The target is a bacterial protein annotated as Pathogenicity locus.

Target sequence: MKTPKLDLEDSEKYLLKKAGITLPEITSYAPDELCIILKTTEQRAREINALVNFQNIPSIGPKFARDLIALGYYSLNQLKDKNGAELFDAHQQFIGTKTDPCVEDQFRLVVYYANNPGSNKQWWDFTSERKAYRGGSS

Starting binder: MLSEEIRRRLRRMLSNQAGNLDDEEFNEAIDEALEEFGVSDADLEDEDVYERLVILLYKAAAEVGDLDDKEEFKEAIERALEALLR

Every structure and outcome here reflects a computational prediction of the interface, not a laboratory measurement.

Round 1 makes three mutations in the binder: Ser15Lys, Tyr50Leu and Ile55Val. In helix 1, Ser15 rests against target Lys63; in helix 4, Tyr50 hydrogen-bonds to target Asp100 and Ile55 lies against target Trp123 and Trp124. Predicted binding strength for this variant seems far lower than for the starting design, which remains the running best. The variant has no reliable placement on the target, and this round cannot separate the three effects.

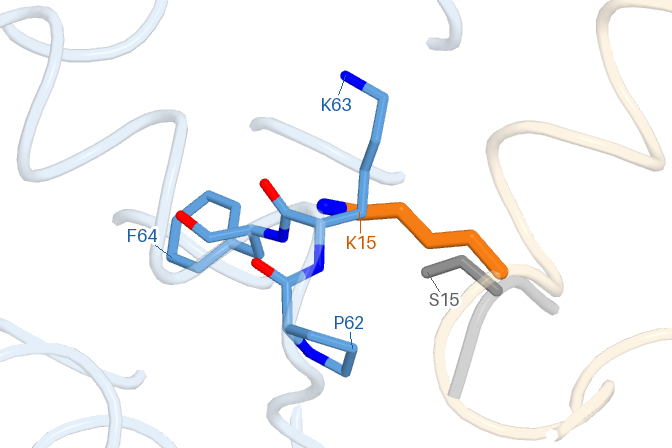
Ser15Lys, overlaid on the earlier pose near target Pro62, Lys63 and Phe64, with the old side chain gray, the new one orange and target residues blue. The close-ups each come from a single predicted structure, whose polar contacts are dashed; some don't hold up in repeat predictions, and the text doesn't count them.

Round 2 tries Glu51Pro in helix 4, where the glutamate touches target Cys102 and forms salt bridges with target Arg130 and Lys131. Swapping in proline is expected to leave a much weaker binder. No convincing bound arrangement emerges. Proline cannot pair with those positive charges, and it may also distort the helix.

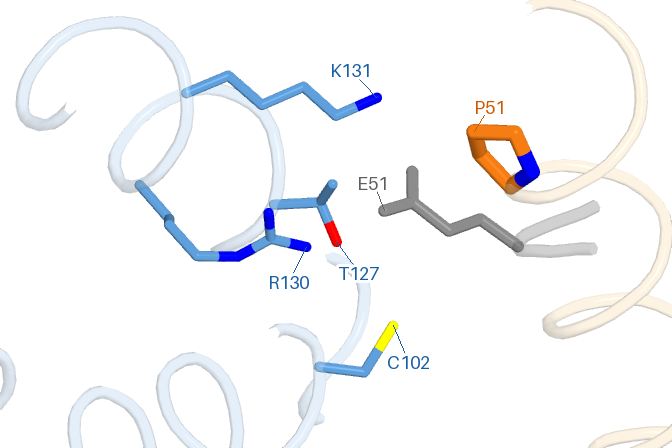
Glu51Pro, overlaid on the earlier pose, with target Cys102, Thr127, Arg130 and Lys131.

Round 3 combines Arg9Val, Arg12Val and Gln17Leu in helix 1. Arg9 pairs with target Asp100, while Arg12 pairs with target Asp67, hydrogen-bonds to His91 and touches Val103. Gln17 has no lasting partner. The mutations likely make the modelled binding far looser, and the binder's position becomes uncertain. Removing positive charges that face aspartates is a plausible cause, though no mutation is isolated.

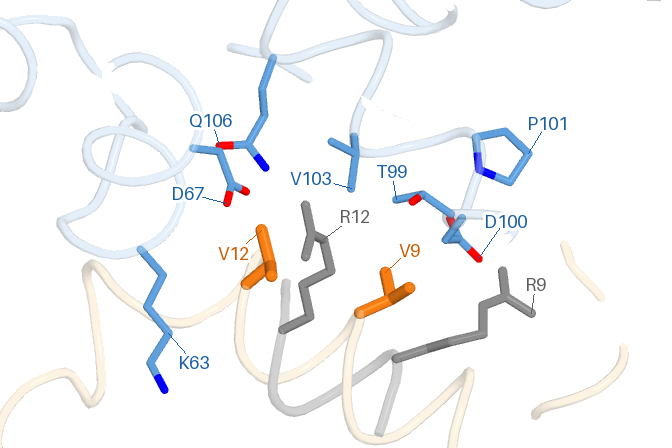
Arg12Val and Arg9Val among target residues including Asp67, Asp100 and Val103.

Round 4 makes Asp68Ser, at a binder loop position without a persistent target contact. Computed binding strength seems about level with the running best, so the mutation is not kept. Serine finds no partner either. Binder Tyr58 gains a hydrogen bond to the backbone of target Ser59, without evident benefit.

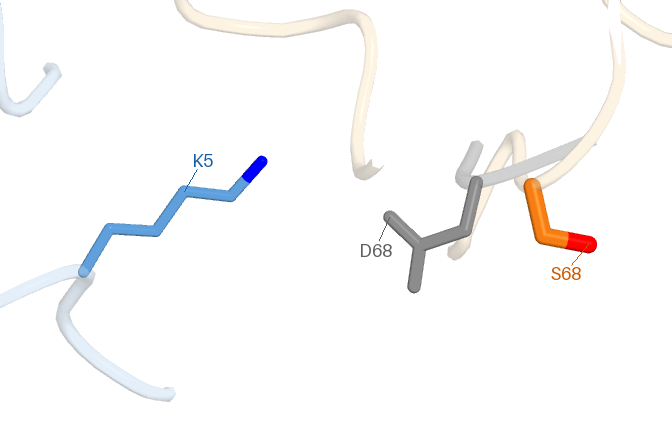
Asp68Ser beside target Lys5.

Round 5 tests Tyr50Phe, where the tyrosine both leans on and hydrogen-bonds to target Asp100. The swap is predicted to weaken binding greatly, and no dependable complex results. Phenylalanine keeps the ring and lacks only the hydroxyl, which suggests that the hydrogen bond to the carboxylate is what this position needs.

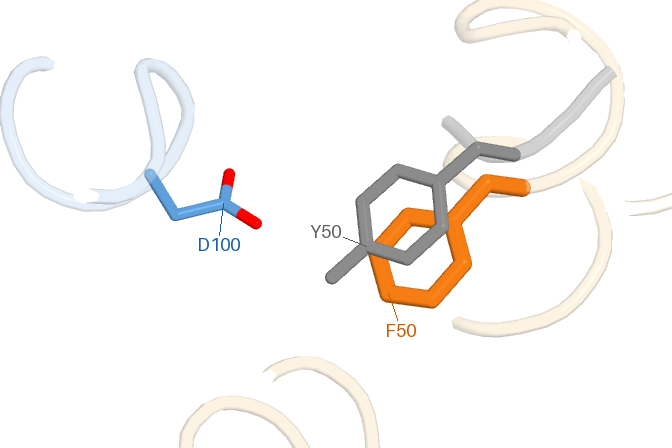
Tyr50Phe beside target Asp100.

Round 6 returns to the unengaged loop aspartate with Asp68Glu. Modelled binding is neither appreciably tighter nor looser, and the starting design stays. The longer acid still makes no steady contact. The bond from binder Tyr58 to target Ser59 appears again, while binder Arg12 loses its hydrogen bond to target His91.

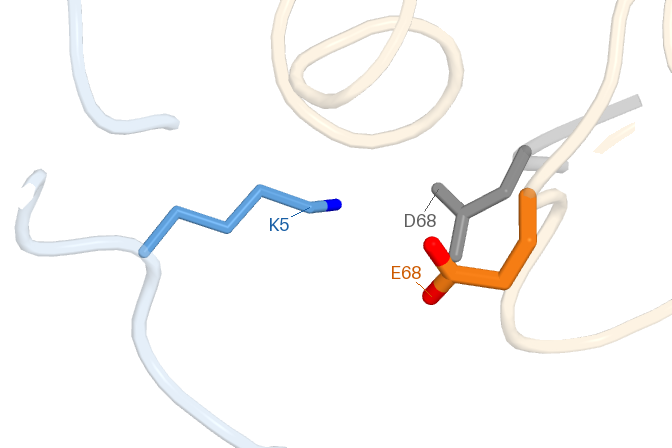
Asp68Glu beside target Lys5.

Round 7 brings together Arg9Ala, Tyr50Arg and Asp66Lys. Arg9 and Tyr50 both hold target Asp100, and Asp66, in a loop, only grazes target Lys5. Predicted binding strength seems far below that of the running best. The binder cannot be placed with confidence, perhaps because both original polar partners of Asp100 are gone, although the loop's charge reversal could contribute.

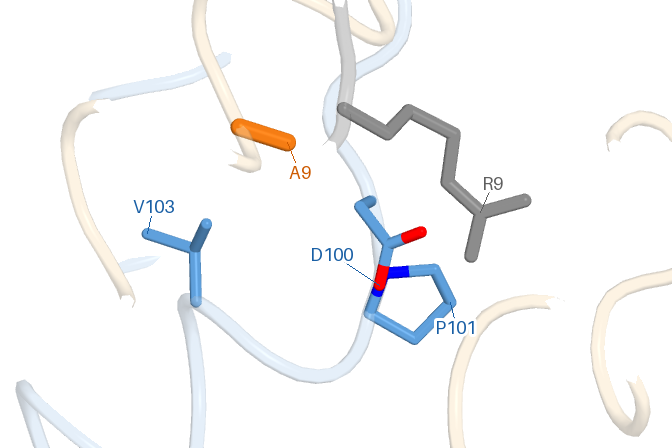
Arg9Ala with target Asp100, Pro101 and Val103.

Round 8 tests Tyr50Leu alone, again at the side chain bonded to target Asp100. Swapping in leucine is expected to give a far weaker binder. No trustworthy pose is found. Like phenylalanine, leucine offers hydrophobic bulk without a hydrogen-bond donor, and this mutation could by itself account for round 1.

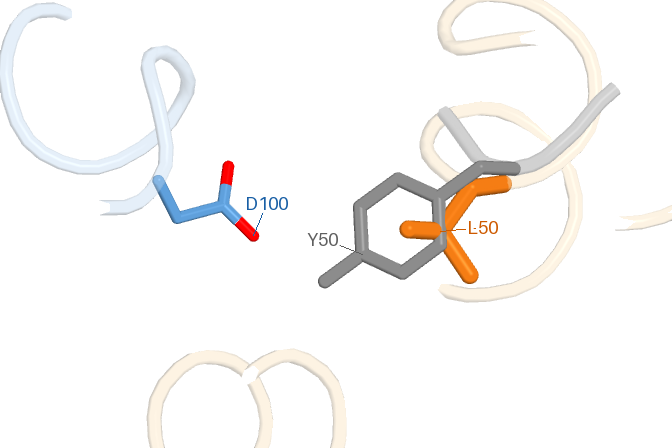
Tyr50Leu, overlaid on the earlier pose, beside target Asp100.

Round 9 makes Glu51Arg, at the partner of target Arg130 and Lys131. Binding is predicted to be much looser, and the complex has no settled geometry. Arginine probably repels these basic residues. Because it suits a helix well, this result and the proline result together point to a need for negative charge here.

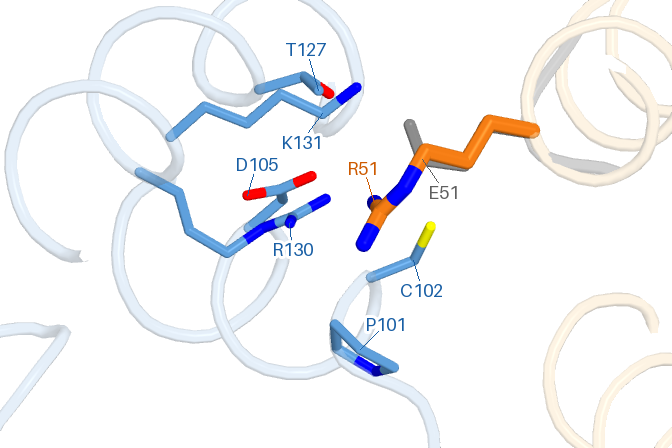
Glu51Arg, overlaid on the earlier pose, among target residues including Cys102, Arg130 and Lys131.

Round 10 combines Arg12Tyr, Asn27Asp and Asp69Thr. Arg12 contacts target Asp67, His91 and Val103, whereas Asn27 in helix 2 and Asp69 in a loop have no regular target partners. Predicted binding strength seems higher, and the variant becomes the running best with all three mutations. Tyr12 lies against target Lys63, Phe64, Asp67 and Val103, and hydrogen-bonds to Asp67. Broader packing with a retained polar link may outweigh the lost salt bridge, but the other two mutations could share the credit.

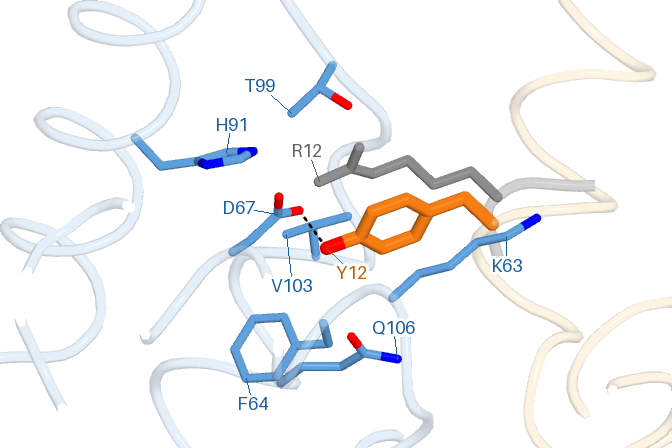
Arg12Tyr among target residues including Lys63, Phe64, Asp67 and Val103.

Round 11 applies the same exchange nearby, Arg9Tyr, at the salt bridge to target Asp100. The swap is expected to leave a much weaker binder. Tyr9 touches target Thr99 and Asp100 but cannot form the ion pair, and binder Tyr58 loses contact with target Trp123. At this position, packing apparently cannot replace charge.

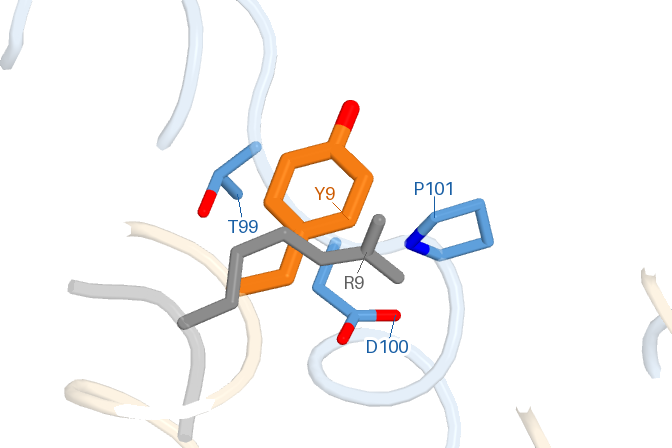
Arg9Tyr with target Thr99, Asp100 and Pro101.

Round 12 makes Leu57Phe, at a helix 4 residue with no sustained target contact. Modelled binding becomes far tighter, and the mutation joins the running best. Phe57 does not engage the target either. Instead, binder Asn16 gains a hydrogen bond to target Gln106, and binder Asp66 gains hydrogen bonds to target Thr3 and, through its backbone, Lys5. Binder Glu51 loses its contact with target Cys102. The larger ring may adjust the binder's internal packing and so reposition its interface residues.

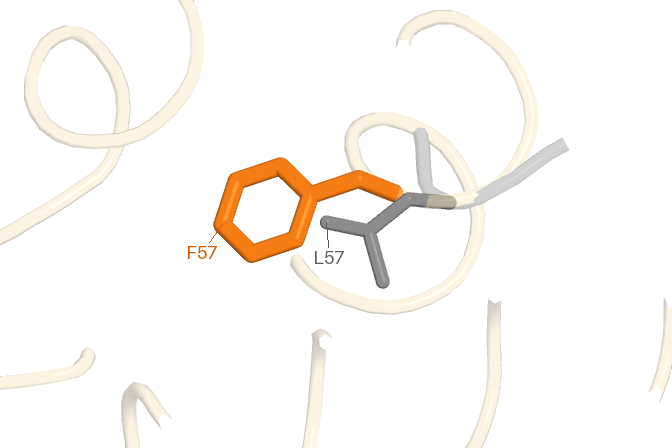
Leu57Phe, with no target residue close enough to be drawn.

Round 13 tries Ile55Tyr, where isoleucine sits against target Trp123 and Trp124. Computed binding strength seems lower than for the running best. Tyr55 retains only Trp124. Binder Glu51 regains target Cys102, but binder Asp66 loses its backbone hydrogen bond and salt bridge to target Lys5. The compact, branched isoleucine probably fits the tryptophan pair better than a long ring does.

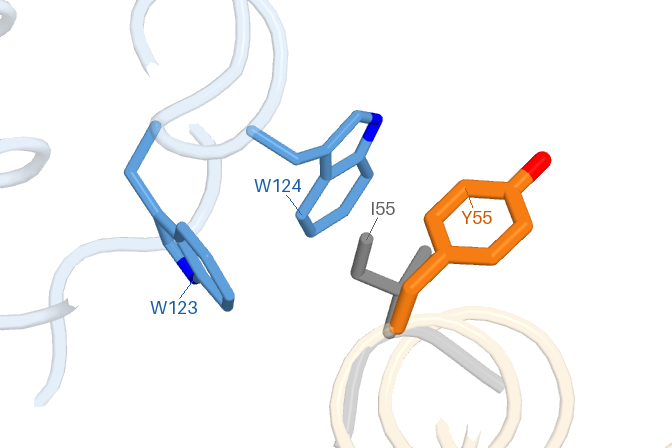
Ile55Tyr with target Trp123 and Trp124.

Round 14 combines Met13Ile, Tyr50Trp and Tyr58Glu. Met13 in helix 1 touches target Asp100, Cys102 and Trp123; Tyr50 bonds to target Asp100; and Tyr58 in helix 4 covers target Ser59, Trp123 and Trp124. These swaps are predicted to leave a far weaker binder, with no well-defined pose. Each is suspect: isoleucine has less reach than methionine, tryptophan lacks the hydroxyl, and glutamate puts a charge against aromatic rings.

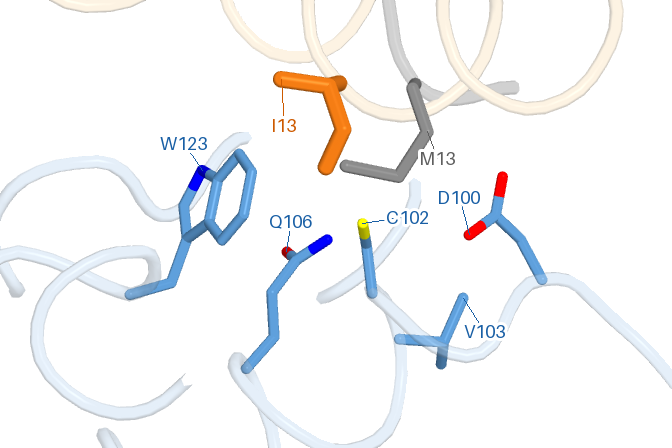
Met13Ile among target residues including Asp100, Cys102 and Trp123.

Round 15 makes Arg9Gln, Asp48His and Asp68His. In the running best, the original residues form salt bridges with target Asp100, Lys131 and Lys5, respectively. The mutations likely make the modelled binding much looser. Gln9 still touches Asp100, His48 merely brushes Lys131, and His68 has no stable partner. Binder Asp66 also loses its backbone bond to target Lys5. The missing ion pairs probably explain the decline, though their separate shares are unknown.

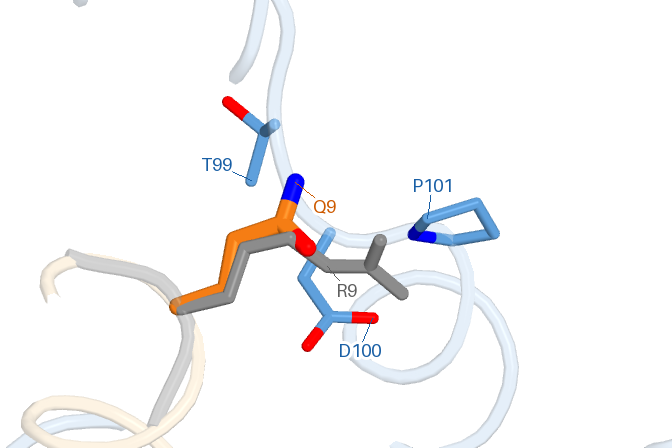
Arg9Gln with target Thr99, Asp100 and Pro101.

Round 16 tests Leu67Gln, at a loop residue in only glancing contact with target Lys5. Predicted binding strength seems far lower than for the running best. Gln67 makes no lasting contact, and binder Asn16 loses its packing against target Lys63 and its hydrogen bonds to the backbone of Lys63 and Phe64. New contacts from binder Ser15, Asn16 and Glu51 do not compensate. Leucine may help hold the binder's own shape, but its direct contacts do not explain the result.

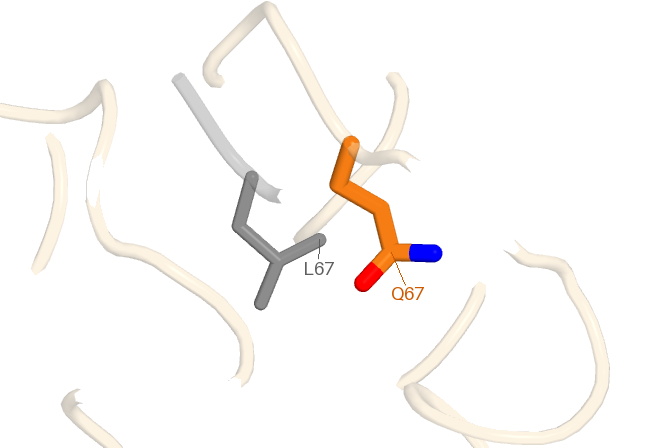
Leu67Gln, with no target residue close enough to be drawn.

The best design overall comes from round 12. It carries Arg12Tyr, Asn27Asp, Leu57Phe and Asp69Thr, has a confidently modelled interface, and is predicted to bind far better than the start.

Final binder: MLSEEIRRRLRYMLSNQAGNLDDEEFDEAIDEALEEFGVSDADLEDEDVYERLVILFYKAAAEVGDLDTKEEFKEAIERALEALLR

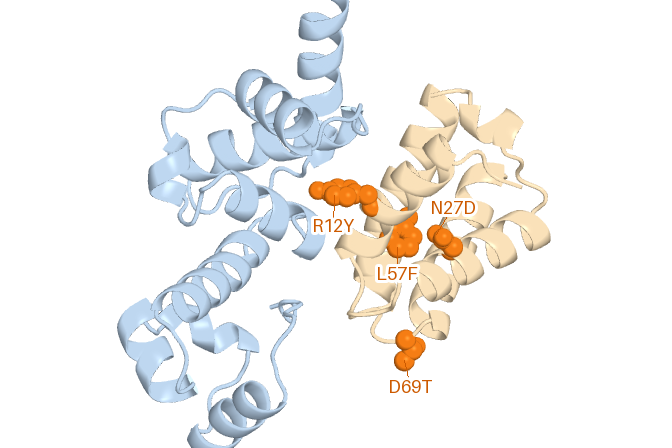
The whole final complex, with the target pale blue, the binder pale orange and side chains that differ from the start as orange spheres.

The predictions favor a binder that meets target Asp100 with both a positive charge, from Arg9, and a tyrosine hydroxyl, from Tyr50. They favor acids opposite the target's basic residues: Glu51 facing Arg130 and Lys131 and, on weaker evidence, Asp48 facing Lys131 and Asp66 and Asp68 facing Lys5. The target's Trp123 and Trp124 patch takes largely hydrophobic cover from binder Met13, Val54, Ile55 and Tyr58.

Around target Lys63, the favored design uses Tyr12 for packing and a hydrogen bond to target Asp67, and Asn16 for hydrogen bonds to the target's backbone. Phe57 and Leu67 are preferred despite little or no direct contact, probably as structural support. The changes to avoid, by these predictions, are removing the hydroxyl at binder position 50, losing the original charge at 9 or 51, enlarging 55 to tyrosine, and putting polar glutamine at 67.